The target was the ribosome assembly RNA-binding protein YhbY from a Gammaproteobacteria bacterium.

Target sequence: MDKKFLKKLISIGHKLSPLLRISKNGLSESILNELNRALNDHELIKIKIVAAKEERSQISLVIEKLPETIIVQSIGGVLLVYRPSNQSNQKLSNIYRSEKQ

Starting binder sequence: NEEEEEEEKIIILLVIIEFIIESIAKKPPKIISYLAEGGGHEEAIESVMREIKKEIKNLKETLKELEEEVKKLEEEEED

Predicted complex (target, then binder):
């Protein structure tokens, strides 16, 4: 990933609120489906993992298994997650919306 | 309960595998479109092929984890 683009994603991410909170119970089929839909719609999302460090690491590894998905930044259980999308609705993309401002 | 936790891990891995397969399945139409347009798309086609290879590697790794989790569940039942 280009370092310039990575910095842009982090900058946009500072303005995002967590879309999802994942508890120590971890991931579920429902949460994975929500993540997949959110990445399709928004491309760049912020999530909060409310769990101990070891559990957060395990959850992060599973999230990274999602196809084409990158954890851009991980600070204190807050993950900034990116997946480029070929979805039809640009207006939902946090990258596109940030550029139109 | 540890057995329920292992079953949940198996379900999670199966969902991830489904997403990886769906991602791979979307790549051939992109390549076919580039080929139909003729020359000048060699770099784009190569990029899509690299994406397929990366997703195949991801799928292989995830399948190995699934196999390990199923083996753990089988061992718990053998008592």
């Amino acid at each position: 990933m280009d370092k310039k683009f990575l910095k842009k994603l982090i900058s946009i991410g500072h303005k995002l609120s967590p879309l999802l909170r994942i508890s120590k119970n971890g991931l579920s089929e429902s949460i994975l489906n929500e993540l997949n839909r959110a990445l399709n719609d928004h491309e760049l999302i912020k999530i909060k993992i409310v769990a101990a460090k070891e559990e957060r690491s395990q959850i992060s590894l599973v999230i990274e298994k999602l196809p084409e998905t990158i954890i851009v930044q991980s600070i204190g259980g807050v993950l900034l997650v990116y997946r480029p999308s070929n979805q039809s609705n640009q207006k939902l993309s946090n990258i596109y919306r940030s550029e139109k401002q | 309960n540890e057995e329920e936790e292992e079953e949940e891990k198996i379900i999670i891995l199966l969902v991830i595998i489904e997403f990886i397969i769906e991602s791979i399945a979307k790549k051939p139409p992109k390549i076919i479109s580039y080929l139909a347009e003729g020359g000048g798309h060699e770099e784009a086609i190569e990029s899509v092929m690299r994406e397929i290879k990366k997703e195949i590697k991801n799928l292989k790794e995830t399948l190995k984890e699934l196999e390990e989790e199923v083996k753990k569940l089988e061992e718990e039942e053998e008592d």

All structures and binding outcomes described here were computed, not measured.

The first mutant, F19L/K27S/N58Q, altered both binder helices. On the first, F19 had rested against target L32, N36, L66 and P67, and K27 had formed a salt bridge with target E68; on the second, N58 had hydrogen-bonded to the backbone of target K65. The mutant was predicted to perform far worse than the parent sequence. No reliable complex emerged, and the cost could not be divided among the substitutions.

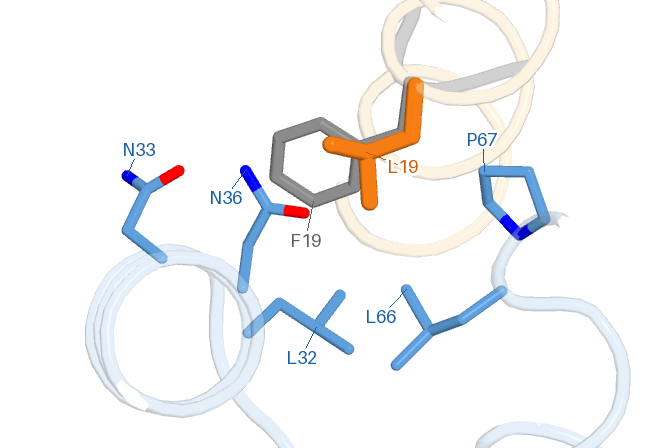
F19→L overlaid on the parent's pose near target L32, N36, L66 and P67, with the old side chain gray, the new one orange and target residues blue. Throughout, dashed lines are the polar contacts of just the one model drawn; the text follows the consensus of the predictions, so the two can differ.

E8→Q/V48→L replaced two binder residues without stable target contacts. Predicted binding was stronger, and this became the parent sequence. Q8 hydrogen-bonded to the backbone of target L27, a plausible source of the gain, while L48 made no lasting contact. Binder I16 also reached target L32, V62 and L66, although binder E55 lost its hold on target P67 and E68.

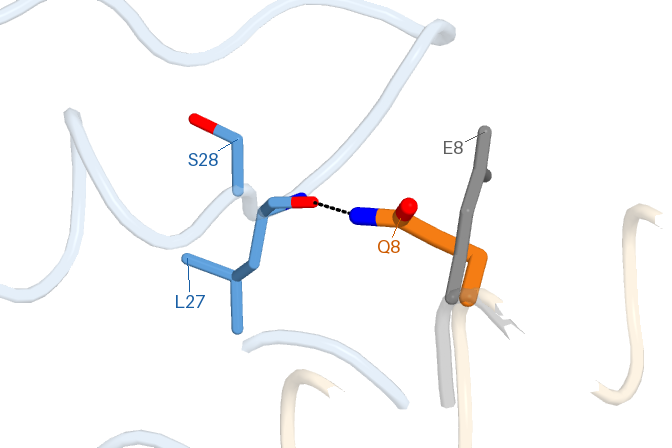
E8→Q beside target L27 and S28.

In V15→I/I16→A/F19→N/E51→G, binder V15 had touched target E29 and L32, I16 and F19 had covered the patch around target L32 and L66, and E51 had lain near the like-charged target E68. Predicted affinity fell sharply, and the binder could not be placed with confidence. Alanine and asparagine probably left too little nonpolar surface, and glycine may have loosened the second helix.

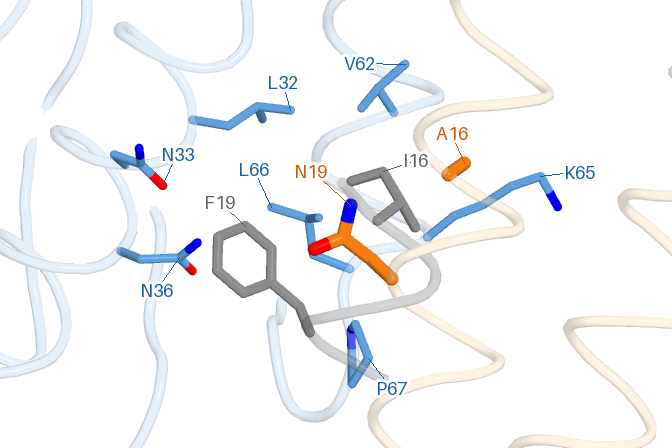
F19→N and I16→A near target L32, V62, L66 and P67.

N1→S/E51→R/N58→K changed the binder's free N-terminal residue, the glutamate near target E68 and the asparagine bonded to the target K65 backbone. The mutant performed better in the model and became the parent sequence. R51 turned a likely repulsion into a salt bridge with E68, while K58 lay along K65 and hydrogen-bonded to the backbone of target E64 and L66. Either could have helped. Binder E55 regained its contacts, and I16 gave up its recent ones.

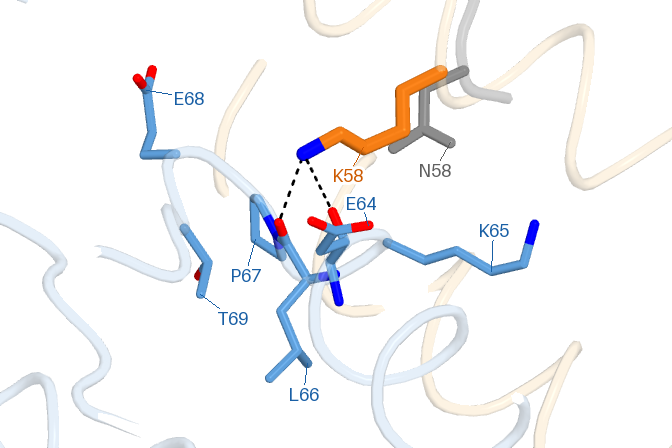
N58→K beside target E64, K65 and L66.

K30→F/E55→V replaced a binder lysine that grazed target N86 and a glutamate that lay against target P67 and E68, hydrogen-bonding to the latter's backbone. Computed binding was much weaker, with no dependable pose. Valine could not make that hydrogen bond, which may have mattered more than relief from the neighboring negative charge.

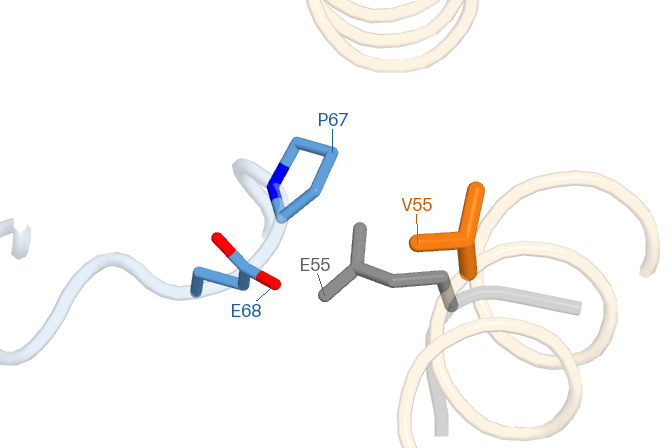
E55→V beside target P67 and E68.

F19→L/E55→K altered the same glutamate along with the binder ring that now spanned target L32, N33, N36, L66 and P67. Predicted affinity dropped steeply, and no credible complex formed. Lysine might have been expected to complement target E68, but charge alone was evidently a poor guide to this pair.

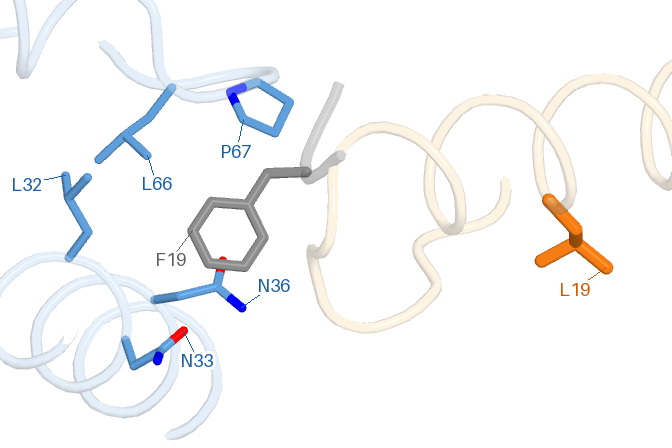
F19→L overlaid on the parent's pose near target L32, N36 and P67.

I16→V/F19→Y/K27→V/E55→K involved those two positions again, plus binder I16, which touched target K65, and K27, the partner of target E68. The mutant was predicted to fare far worse and had no settled pose. Removing both K27 and E55 may have released the target's P67–E68 loop, though the shortened I16 and the added tyrosine hydroxyl were also suspects.

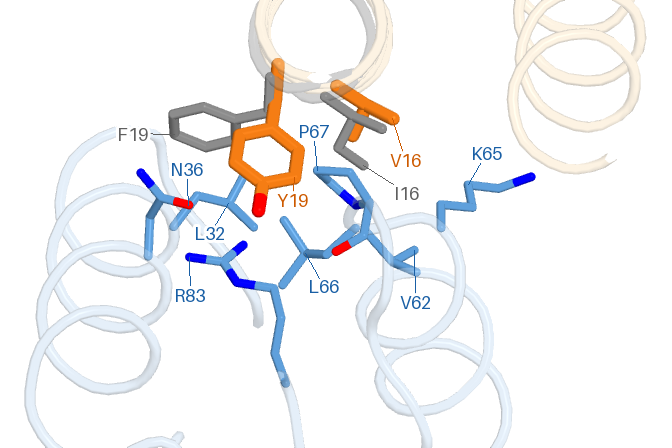
F19→Y and I16→V overlaid on the parent's pose near target L32, K65, L66 and P67.

K30→R/K58→R exchanged the binder lysines that brushed target N86 and bound the target's E64–L66 stretch. Modelled binding was on par with the parent sequence, which was retained. R30 settled against N86, and binder S23 gained a hydrogen bond to target E68. R58 kept the E64 bond and K65 contact but lost the L66 bond, so gains and losses perhaps cancelled.

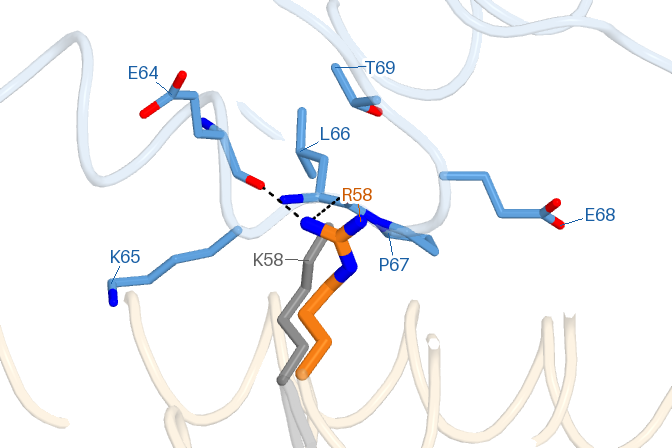
K58→R beside target E64, K65 and L66.

F19→L/E55→L put leucines in place of the binder ring spanning target L32 to P67 and the glutamate bonded to the target E68 backbone. Predicted affinity weakened. L19 reached only target N36 and P67, and L55 only P67. Binder K27 lost its salt bridge, and a new bond from binder S23 to E68 apparently did not compensate.

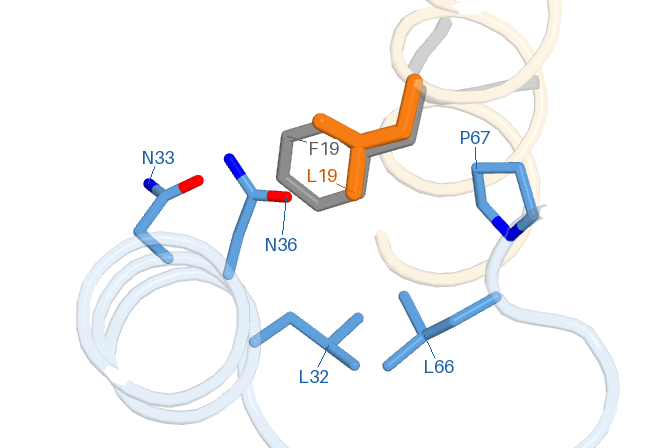
F19→L near target L32, N36 and P67.

In K26→A/E55→A/E65→Q, binder K26 had skimmed target Q87, E55 had held the target's P67–E68 loop, and E65 had formed a salt bridge with target K65. The mutant performed far worse in the prediction, with no trustworthy pose. Losing polar anchors at separate points along the second helix was a likely cause.

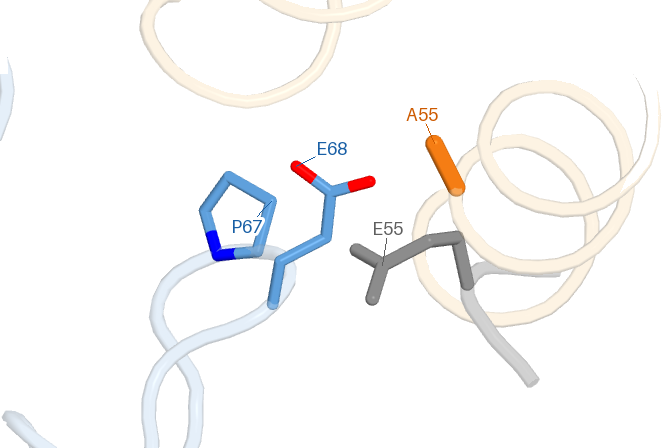
E55→A beside target P67 and E68.

K58→R/T62→N/E65→T changed the binder residues around target K65: K58 had lain along it, T62 had grazed it and E65 had paired with its charge. Predicted binding was much weaker, and the binder's position was uncertain. Since R58 had been tolerated earlier, the lost salt bridge or the new asparagine seemed more likely responsible.

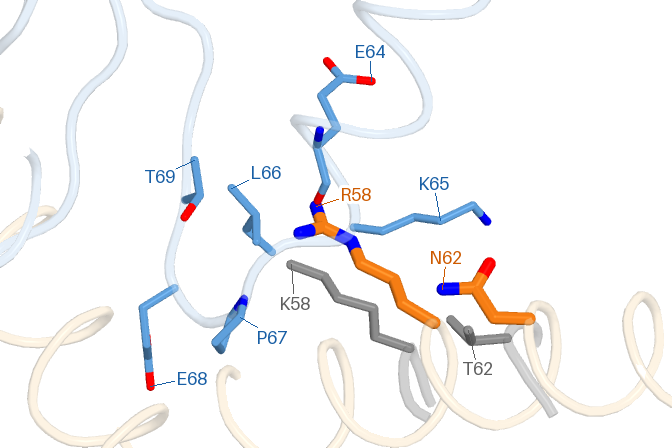
K58→R and T62→N overlaid on the parent's pose near target E64, K65 and L66.

I16→L/K26→Q/K27→V/T62→E replaced binder residues that had touched target K65 (I16, and marginally T62), brushed target Q87 (K26) and paired with target E68 (K27). Computed affinity fell heavily, leaving no reliable complex. The missing K27 salt bridge or the different branching of leucine could have contributed, but neither was isolated.

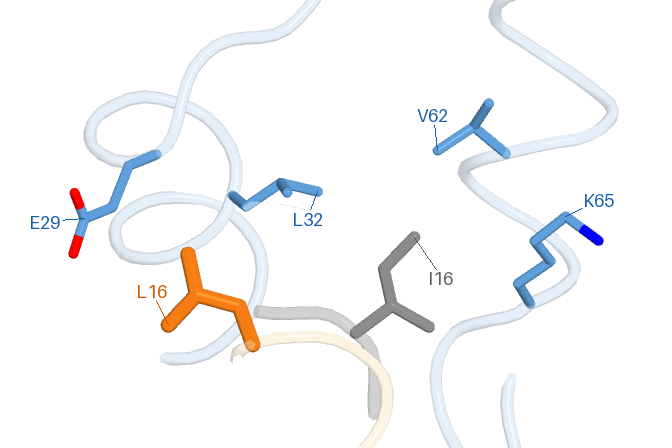
I16→L overlaid on the parent's pose near target L32, V62 and K65.

V15→A/K26→I/R51→Q removed the binder valine resting on target E29 and L32, the lysine near target Q87 and the arginine paired with target E68. The mutant was predicted to perform far worse. A15 and Q51 hardly reached their former partners, I26 only skimmed target N86, and binder E55 no longer packed against E68. Reduced packing and the lost charge pair probably both counted.

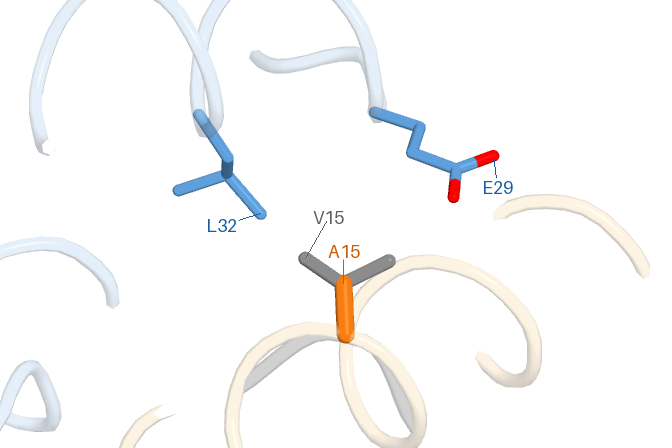
V15→A beside target E29 and L32.

V15→T/E77→K changed the same valine and a binder glutamate with no stable target contact. Predicted binding matched that of the parent sequence, which was kept. T15 still met target L32, though not E29, and K77 stayed unengaged. Threonine's valine-like shape seemed sufficient here despite its hydroxyl.

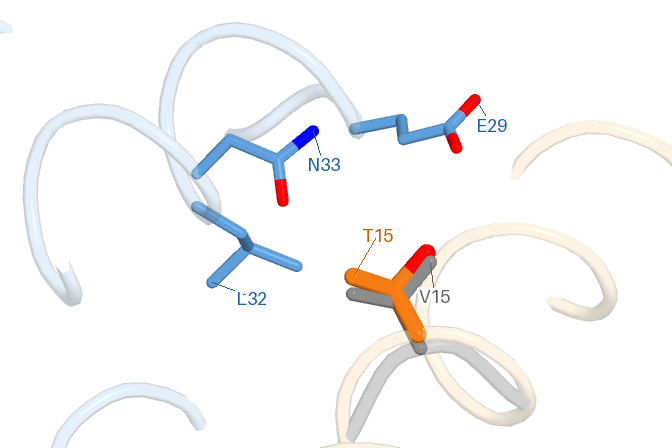
V15→T near target E29, L32 and N33.

In I11→R/I12→L/K26→N/T62→V, binder I11 had lacked a steady partner, I12 had lain against target L27, S28 and L32, and K26 and T62 had grazed target Q87 and K65, respectively. Predicted affinity improved, making this the parent sequence. R11 formed a salt bridge with target E29, L12 extended its contact to E29, V62 packed against K65, and binder I16 regained target L32. N26 made no stable contact. Charge pairing and closer packing plausibly shared the credit.

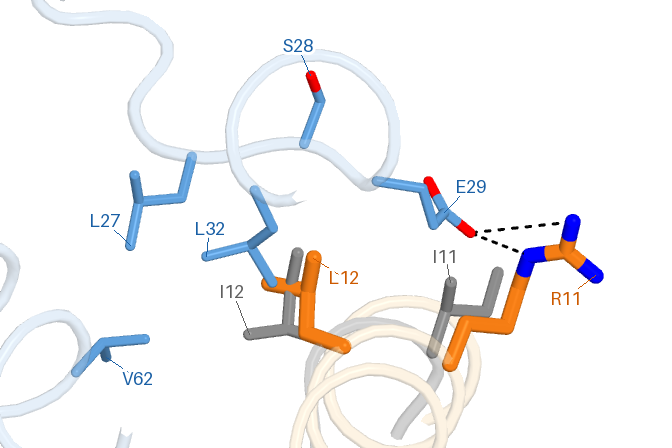
I12→L and I11→R beside target L27, S28, E29 and L32.

I20→L/E65→D conservatively changed the binder's I20, which touched target P67, and E65, the partner of target K65. The mutant performed worse in the model. L20 still met P67, but D65 scarcely reached K65, suggesting that the salt bridge needed glutamate's length as well as its charge.

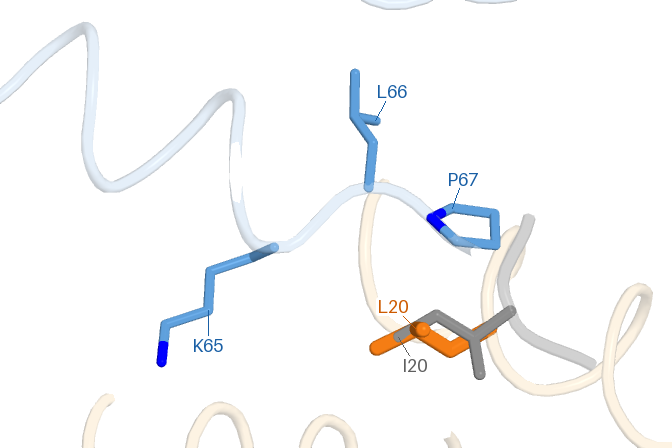
I20→L near target K65, L66 and P67.

F19→L/K30→R replaced the binder ring spanning target L32 to P67 and a lysine that now hydrogen-bonded to target N86. Computed binding was about equal, and the parent sequence stood. L19 kept only target N36 and P67, while R30 lay against N86. The contacts did not explain this tolerance, which suggested that the earlier losses with L19 owed much to the accompanying substitutions.

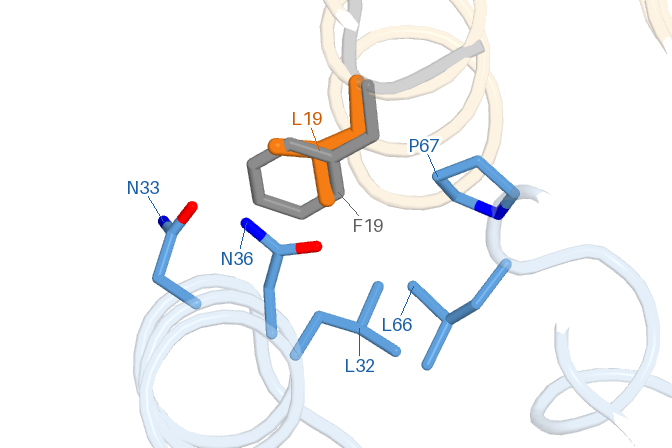
F19→L near target L32, N33, N36 and P67.

I16→W/R51→H altered the binder isoleucine against target L32 and K65 and the arginine paired with target E68. Predicted affinity was greatly reduced, with no convincing pose. Tryptophan may have crowded the site, while histidine, shorter and mostly neutral, was unlikely to sustain the salt bridge.

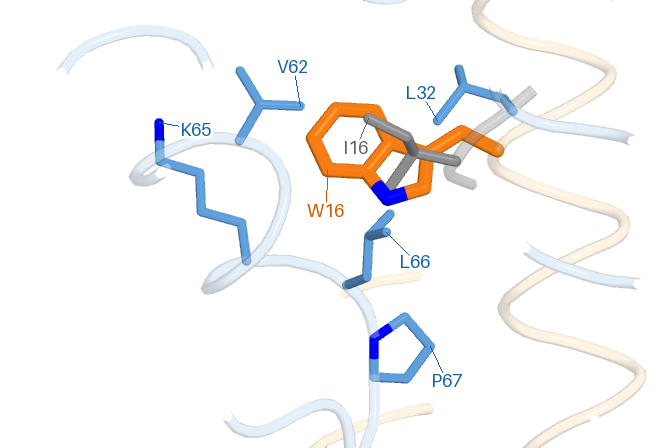
I16→W near target L32, V62, K65 and L66.

The best design overall carried N1→S/E8→Q/I11→R/I12→L/K26→N/V48→L/E51→R/N58→K/T62→V. It was predicted to bind far better than the starting design, through a confidently modelled interface.

Final binder sequence: SEEEEEEQKIRLLLVIIEFIIESIANKPPKIISYLAEGGGHEEAIESLMRRIKKEIKKLKEVLKELEEEVKKLEEEEED

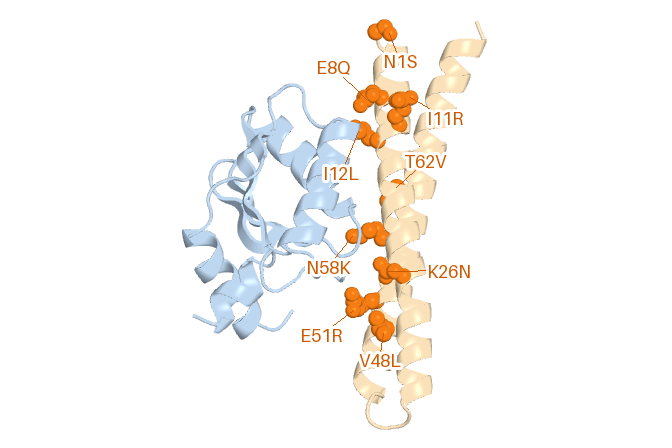
The final complex, with the target pale blue, the binder pale orange and side chains differing from the start as orange spheres.

The predictions favored a nonpolar face on the binder's first helix, with L12, V15, I16, F19 and I20 covering the target from L27 and L32 across to P67. Position 15 accepted threonine, and position 19 accepted leucine in one setting, but every mutant that replaced I16 fared poorly.

Around this face, the predictions favored long polar side chains matched to the target's charges and backbone. Binder R11 and Q8 met target E29 in the final model, K27 and R51 paired with target E68, and E55 bonded to that residue's backbone. Binder K58, V62 and E65 surrounded target K65, and lysine or arginine served at binder positions 30 and 58. The changes to avoid were shrinking or greatly enlarging the central nonpolar residues, removing the charges at 27 and 51, replacing E55 and shortening or neutralizing E65. Because substitutions were always made in groups, each of these preferences remained an inference.